A nanobody against a gammaproteobacterial DUF4288 protein

The surface covered by the nanobody consisted of a stretch of beta strand, the acidic loop following it, neighbouring helices and a segment near the C-terminus. It belonged to a DUF4288 domain-containing protein from Gammaproteobacteria, possibly one domain of a longer chain. Every structure and outcome here was computed, with a prediction model's interface score standing in for an assay.

Target sequence: MSNLMAVLLNGIAQLEYDRHDDLPIFHVAYLRKMDKKMDGGITLGDEKIDNPDKDQRAKFVAATLYAAMKDDNLSLSQACTTWLAENLPELKQVKFNDTEGEVEIDLVFDEDYIKQQTVNFPGIDLNK

Starting nanobody: EVQLVESGGGLVQAGGSLRLSCVASGITLGTNPVAWYRQPPGNERDWVATIKGRVITWADSVKGRFTVSRDNAKNTLYLQMNSLEPEDTATYYCWDGLYDIWGQGTLVTVSS

In silico complex, binder last:
Amino acid sequence: MSNLMAVLLNGIAQLEYDRHDDLPIFHVAYLRKMDKKMDGGITLGDEKIDNPDKDQRAKFVAATLYAAMKDDNLSLSQACTTWLAENLPELKQVKFNDTEGEVEIDLVFDEDYIKQQTVNFPGIDLNK
Amino acid sequence: EVQLVESGGGLVQAGGSLRLSCVASGITLGTNPVAWYRQPPGNERDWVATIKGRVITWADSVKGRFTVSRDNAKNTLYLQMNSLEPEDTATYYCWDGLYDIWGQGTLVTVSS
Repeated sequence: MSNLMAVLLNGIAQLEYDRHDDLPIFHVAYLRKMDKKMDGGITLGDEKIDNPDKDQRAKFVAATLYAAMKDDNLSLSQACTTWLAENLPELKQVKFNDTEGEVEIDLVFDEDYIKQQTVNFPGIDLNK
Repeated sequence: EVQLVESGGGLVQAGGSLRLSCVASGITLGTNPVAWYRQPPGNERDWVATIKGRVITWADSVKGRFTVSRDNAKNTLYLQMNSLEPEDTATYYCWDGLYDIWGQGTLVTVSS
């Protein structure tokens, strides 16, 4: 199980979240504040949801993350990424695929994020 | 004495990889916000990547190519640079945002 969660836009990682690193105390308080706001209800698409469950909150937070990234709102992007990673401990990737103002959001639990790294070892051919 | 010391810079061909290290002494990196910056020759210092909390972010110019990690057992911040381009040529600095401390820098030169 990878400790690394990634947020991807059209296949390119925008943020990573390292679950192995220490979580500062102020992040815990901020997560609680986010949940308190959602206790008051959320809107998903055209539907208002008064008592959102964790799955509904995850969809809302993912949509908020997308909007925050598009607005270059780094603080909100970081907060949303943290919320998703901490509340969905098995979440491995948050994939956004947008075309012409439409976005598809895919929460991936069954496939680890793999960083692409170039490794130059003598005598090893990485091409088939 | 409190200091950050970068290492791992050098000459590399375009398309290659390097890993930079930043070892802290006199302070503990812990959960401090930490970052890498770079200063291309004759230019201002530019932000490269940050760890804040558990979240890692990058400048647009390096997304998909660079990663940052922290090893608190070694009190060390890392920058893994892949798919290097000549435009990545710069002196790279690490920064601890809690104490506002900079390293002395390590030079990376990427040749065609």

Numbering ran sequentially along each chain and followed no antibody scheme. All swaps were in the nanobody, and each candidate was compared with the parent sequence, the best design up to that point.

The first candidate, Thr31Ile/Arg54Lys, scored far below the parent sequence. Thr31 in CDR1 had rested on the target's Asp22 and Pro24. Arg54 in CDR2 had lain along the target's Tyr17 to Leu23 stretch, hydrogen bonding to the backbone of Asp18 and Asp21 and forming a salt bridge with Glu86. Lysine keeps the charge but offers fewer hydrogen bond donors. The model could not place this candidate reliably, and either swap could have been responsible.

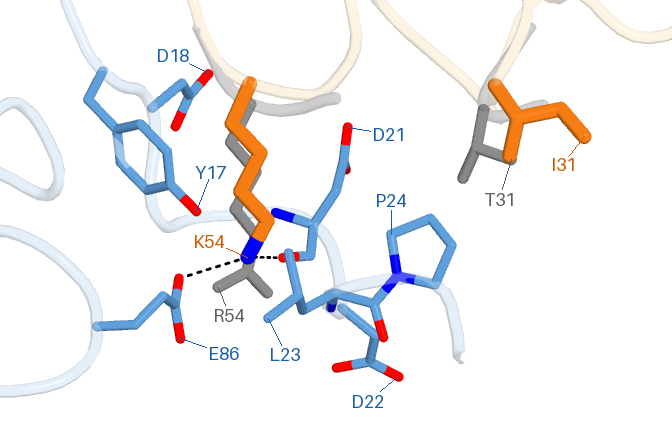
Arg54Lys and Thr31Ile near the target's Tyr17, Asp22, Pro24 and Glu86, with old side chains gray, new ones orange and target residues blue. Dashes in these pictures mark polar contacts in a single prediction; the text goes by what most predictions agree on, which may be fewer bonds.

Val55Tyr/Trp58Met was much less likely to bind, by the model. In CDR2, Val55 had nestled against the target's Leu15, Tyr17 and Gln78, while Trp58 had covered its strand from Ala13 to Glu16. Tyrosine may have crowded the first site, and methionine removed a flat ring from the second. No dependable complex emerged.

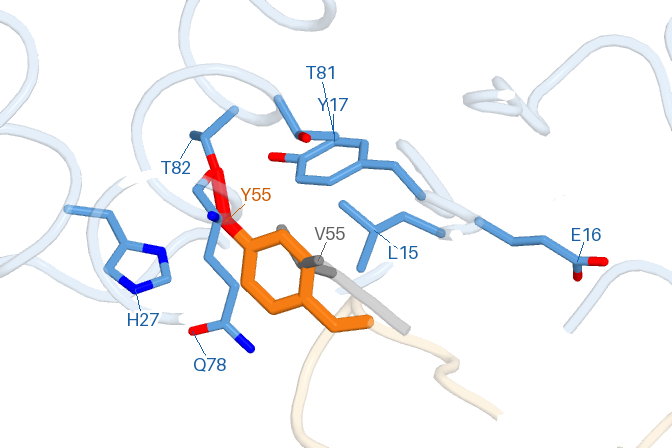
Val55Tyr beside the target's Leu15, Tyr17 and Gln78.

With Thr31Tyr/Lys52Tyr, the score fell far below the parent's. Thr31 had sat against the target's loop, and Lys52 in CDR2 had only grazed the target's His27 and Gln78. Two bulky rings may have been too much for this edge of the interface, though the placement was too uncertain to show a clash.

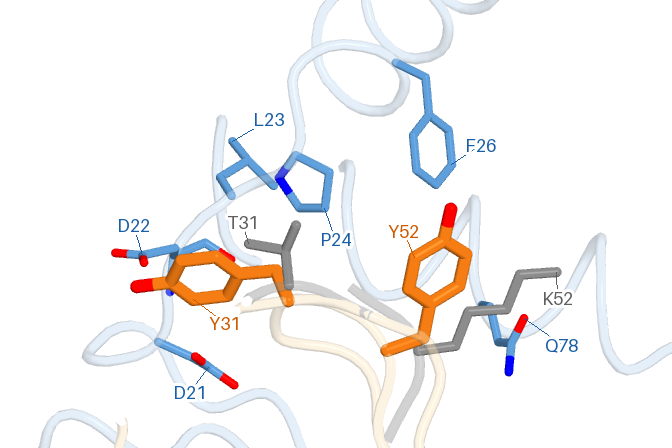
Thr31Tyr and Lys52Tyr, laid onto the parent's pose, near the target's Asp22, Pro24, Phe26 and Gln78.

Ile56Val alone also scored far lower. Ile56 in CDR2 had made a main-chain hydrogen bond with the target's Glu16 and leaned its side chain on the same residue. Valine lacks just one carbon and can make the same backbone bond, so the contacts did not explain why the model lost the pose.

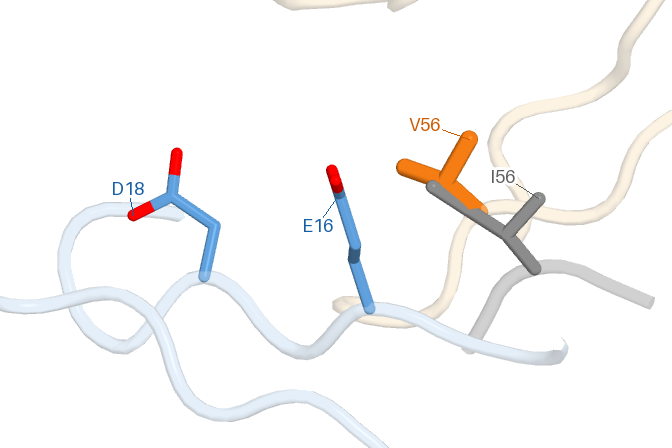
Ile56Val beside the target's Glu16 and Asp18.

By the model, Ile51Tyr/Trp58Leu was less likely to bind. Ile51 in CDR2 had scarcely reached the target's Asp21, whereas Trp58 had spread across four strand residues. Leucine may have been a poor substitute for an aromatic face, or tyrosine may have disturbed the base of CDR2. Neither could be assigned reliable contacts.

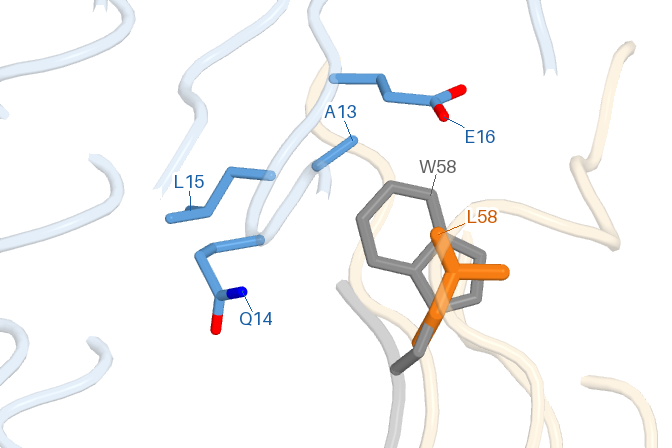
Trp58Leu against the target's strand from Ala13 to Glu16.

Trp58Phe/Leu98Lys scored above the parent sequence and replaced it. Phe58 kept a ring against the target's Glu16 but gave up the other strand contacts, while position 98 in CDR3 had no lasting target contact before or after. Elsewhere, the nanobody's Ser17 gained a hydrogen bond to the target's Thr118 and its Lys52 met the target's Phe26, while Arg54 lost contact with Asp22 and Val55 with Leu15. A smaller ring may have let the nanobody settle differently, but neither swap was tested alone.

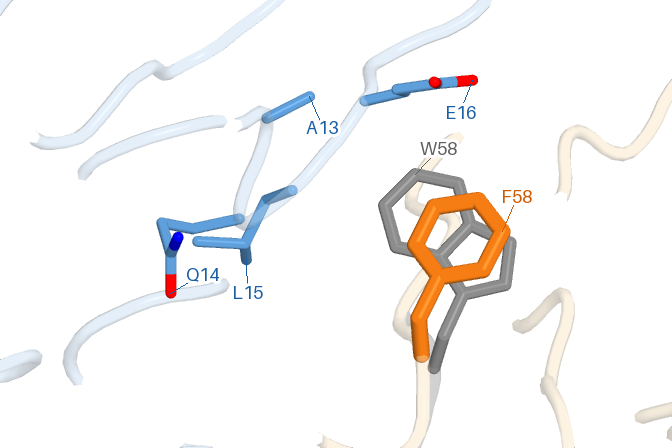
Trp58Phe against the target's Ala13, Gln14, Leu15 and Glu16.

Ile56Gly/Thr57Ser came in far below this new parent. Ile56 had paired with the target's Glu16, and the adjacent Thr57 had touched the target's Leu15 and Leu74. Serine lacks threonine's methyl group for that hydrophobic patch, and glycine loosens a backbone, which together may account for the absence of a settled complex.

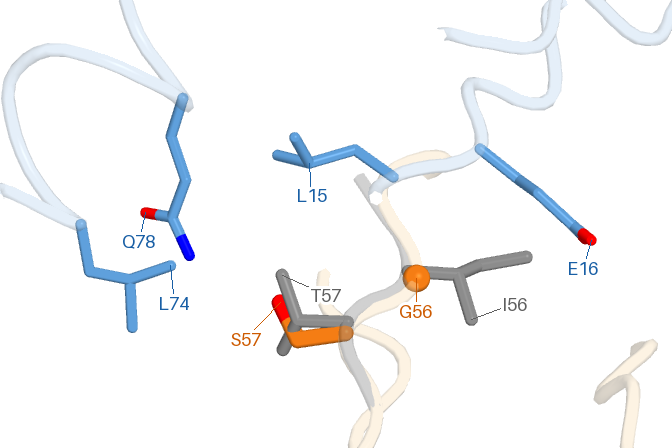
Thr57Ser and Ile56Gly, laid onto the parent's pose, near the target's Leu15, Glu16 and Leu74.

The single swap Arg54Leu made binding far less likely, by the model, and left no trustworthy pose. In the parent, Arg54 had followed the target's loop, reached His27, hydrogen bonded to the backbone of Asp21 and paired its charge with Glu86. Leucine is shorter and has neither charge nor side-chain donors. This isolated the arginine as important, probably because it joined the acidic loop and a helix through one side chain.

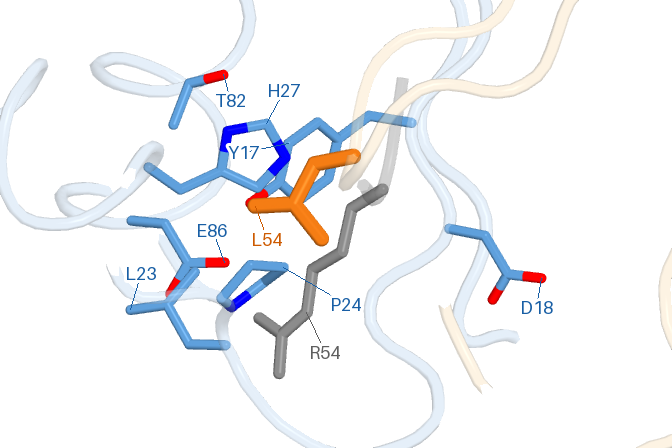
Arg54Leu, laid onto the parent's pose, among the target's Tyr17, Asp18, Leu23, His27 and Glu86.

Gly53Glu/Ile56Thr scored well below the parent, by a large margin. Gly53 in CDR2 had brushed the target's Pro24, Phe26 and His27, so glutamate brought bulk and negative charge close to an already acidic loop. Threonine made the side chain beside the target's Glu16 smaller and polar. With the placement uncertain, the two effects could not be separated.

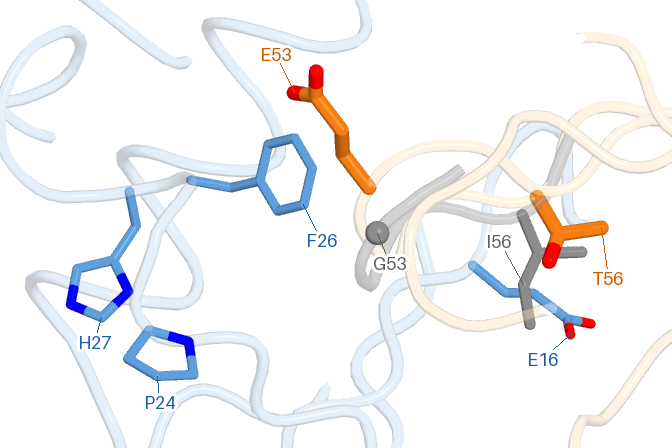
Gly53Glu and Ile56Thr near the target's Glu16, Pro24, Phe26 and His27.

For Pro33Val/Ile56Gly, the model judged binding much less likely and found no convincing arrangement. Pro33 in CDR1 had made no persistent target contact, but may have held its loop in shape. Glycine again removed the side chain that had lain on the target's Glu16. Both swaps could have added flexibility.

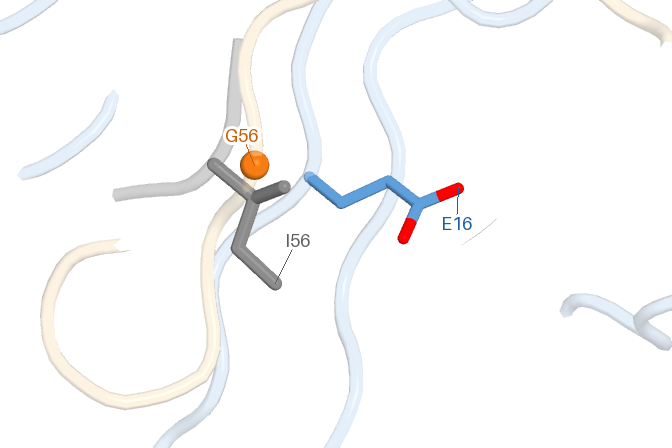
Ile56Gly, laid onto the parent's pose, beside the target's Glu16.

Lys52Asp scored above the parent and was carried forward. Lys52 had rested on the target's Phe26, whereas the shorter aspartate only skimmed its His27 and Gln78. The nanobody's Arg54 regained contact with the target's Asp22 and let go of His27. The gain belonged to this one swap, yet no strong new contact explained it. A short acidic side chain may simply have suited the space near the histidine.

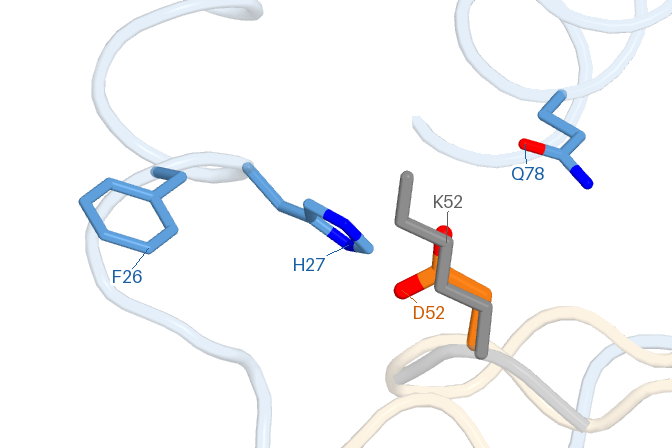
Lys52Asp near the target's Phe26, His27 and Gln78.

Next, Gly53Lys/Ile56Tyr scored far below the updated parent sequence. Gly53 had lain just within reach of the target's Asp21, Asp22, Pro24 and His27, and Ile56 still paired with its Glu16. Lysine matched the loop's charge, but both swaps added considerable bulk. Crowding was a plausible reason that the model could not seat the nanobody.

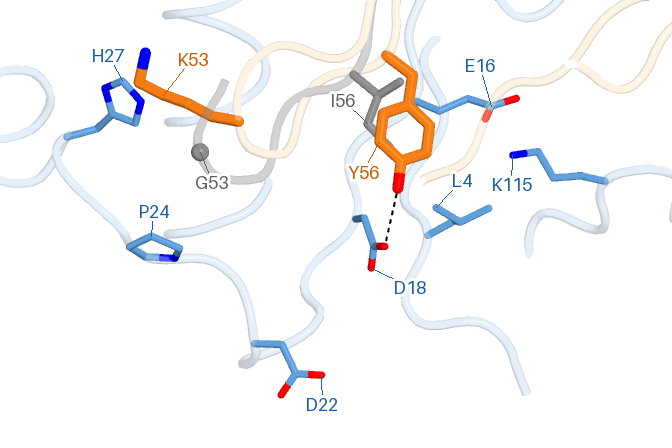
Ile56Tyr and Gly53Lys near the target's Glu16, Asp22, Pro24 and His27.

Arg54Lys/Ile56Asn was far less likely to bind, by the model, and its contacts were unresolved. Asparagine replaced the hydrophobic contact with the target's Glu16, while lysine replaced the arginine that had linked the target's Asp21 backbone and Glu86. As in the first candidate, the result suggested that positive charge alone was insufficient at position 54, although lysine had a companion swap both times.

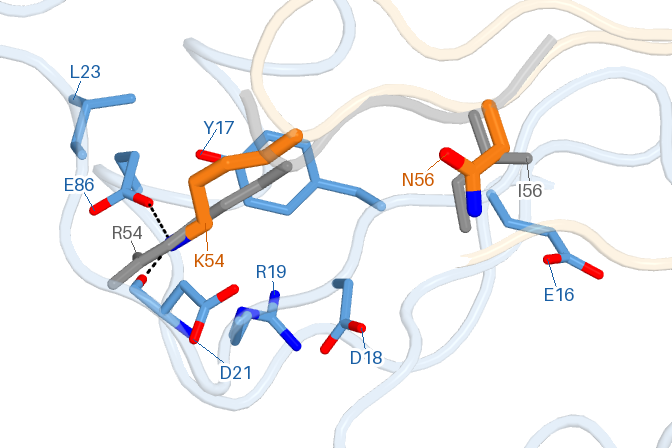
Arg54Lys and Ile56Asn near the target's Glu16, Tyr17, Asp21 and Glu86.

Thr28Ile/Ile56Ser scored higher and became the parent sequence. Position 28 in CDR1 stayed clear of the target. Ser56 kept the main-chain bond to the target's Glu16 but no longer leaned on it. In the nanobody's framework, Thr67 gained a hydrogen bond to Glu16 and Val68 a backbone bond to the target's Lys115, while Asn82 lost its bond to the target's Gln116. A small polar residue may have left Glu16 more accessible, though Ile28 could also have contributed.

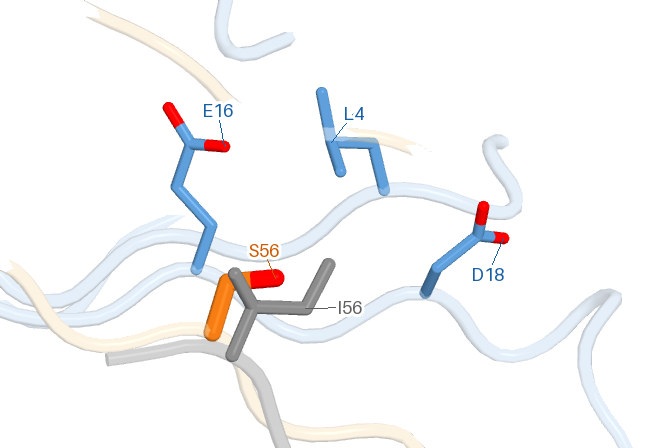
Ile56Ser near the target's Leu4, Glu16 and Asp18.

With Gly53Ala/Ser56Gly, binding became less likely, by the model. Ala53 pressed on the target's Pro24 and His27, and Gly56 retained the backbone bond to Glu16, but the nanobody shifted. Its Arg70 gained a salt bridge with the target's Asp21, and its Asn72 a hydrogen bond to Asp22. In exchange, it lost the bond that Asp52 had by then formed with His27, along with Val68's bond to Lys115. The added methyl may have nudged the nanobody into a less favorable position.

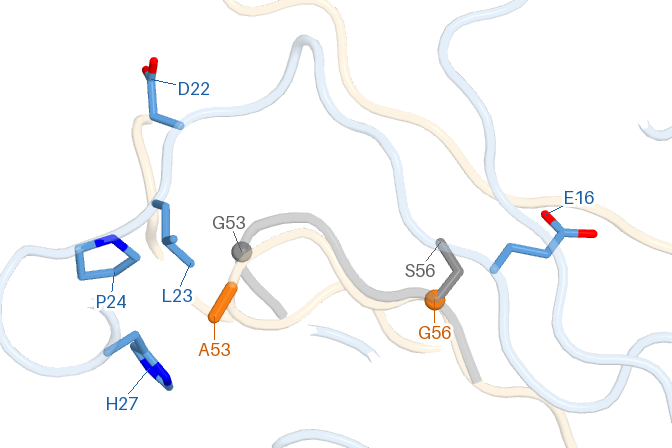
Gly53Ala and Ser56Gly near the target's Glu16, Pro24 and His27.

Gly53Leu/Ser56Arg landed far below the parent in score. Leucine put a branched side chain where glycine had just cleared the target's Pro24 and His27. Arginine offered a charge complementary to the target's Glu16, but was much longer than serine. No reliable complex formed in the prediction, perhaps because of bulk at either site.

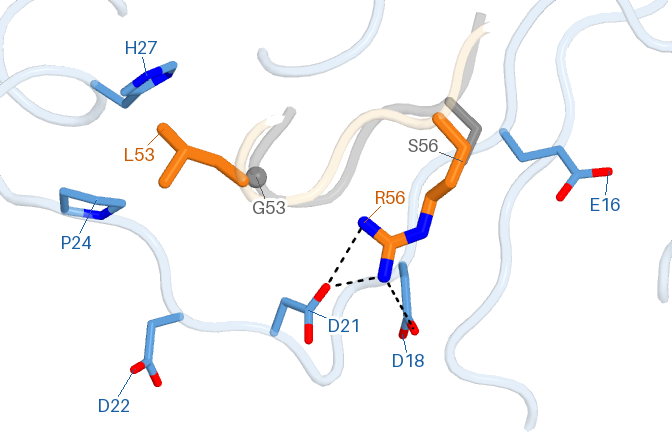
Ser56Arg and Gly53Leu near the target's Glu16, Asp18, Pro24 and His27.

On its own, Phe58Thr left the nanobody much less likely to bind, by the model. Phe58 had lain against the target's Glu16, while threonine made only glancing contact with its Gln14. The framework also lost hydrogen bonds from Lys63 to the target's Gln14, Thr67 to Glu16 and Val68 to Lys115. The ring therefore appeared to support the neighbouring framework contacts, consistent with the earlier methionine and leucine candidates.

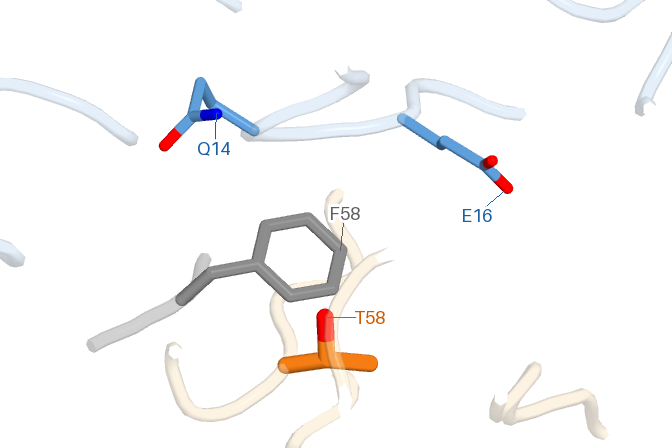
Phe58Thr beside the target's Gln14 and Glu16.

Ser56Val scored below the parent. The main-chain bond to the target's Glu16 survived, and valine added no packing, so the contacts did not account for the drop. A polar side chain may have suited this acidic neighbourhood better. Valine had now trailed both isoleucine and serine, so size alone did not explain this position.

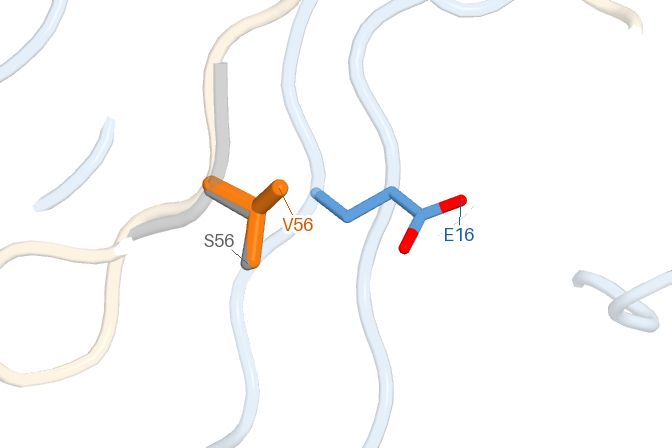
Ser56Val beside the target's Glu16.

The best design overall carried Thr28Ile/Lys52Asp/Ile56Ser/Trp58Phe/Leu98Lys. It scored far above the starting nanobody, and its predicted interface was confident.

Final nanobody: EVQLVESGGGLVQAGGSLRLSCVASGIILGTNPVAWYRQPPGNERDWVATIDGRVSTFADSVKGRFTVSRDNAKNTLYLQMNSLEPEDTATYYCWDGKYDIWGQGTLVTVSS

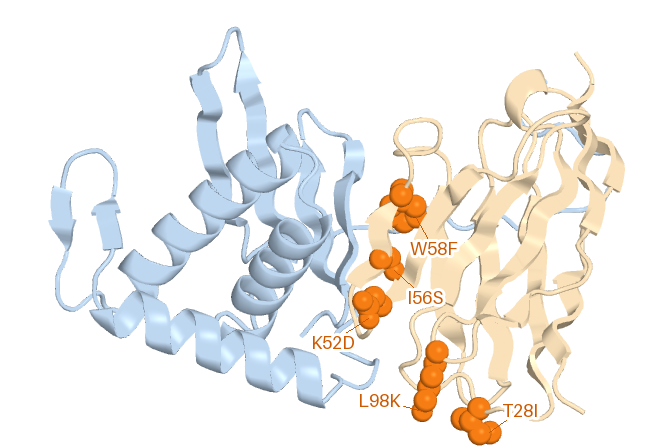
The final complex, with the target pale blue, the nanobody pale orange and side chains that differ from the start as orange spheres.

The predictions favored a binder that ran CDR2 along the target's strand and into its acidic loop. Position 54 called for arginine, reaching the loop backbone and the target's Glu86. Val55 and Thr57 supplied compact side chains for the patch around the target's Leu15, Tyr17, Leu74 and Gln78, and Thr31 sat on its Asp22 and Pro24, though none of the three was varied alone. Position 56 paired its backbone with the target's Glu16 and did best as serine, alongside Ile28. Position 58 favored an aromatic ring, and position 52 a short acid near the target's His27. Framework residues Ser17, Lys63, Thr67, Val68 and Asn82 extended the interface to the target's Gln14, Glu16, Lys115 and Thr118.

The predictions disfavored replacing Arg54, removing the ring at 58, and putting valine at 56. Candidates with any side chain at 53, or with glycine or a large residue at 56, also scored lower, although those swaps always came in pairs.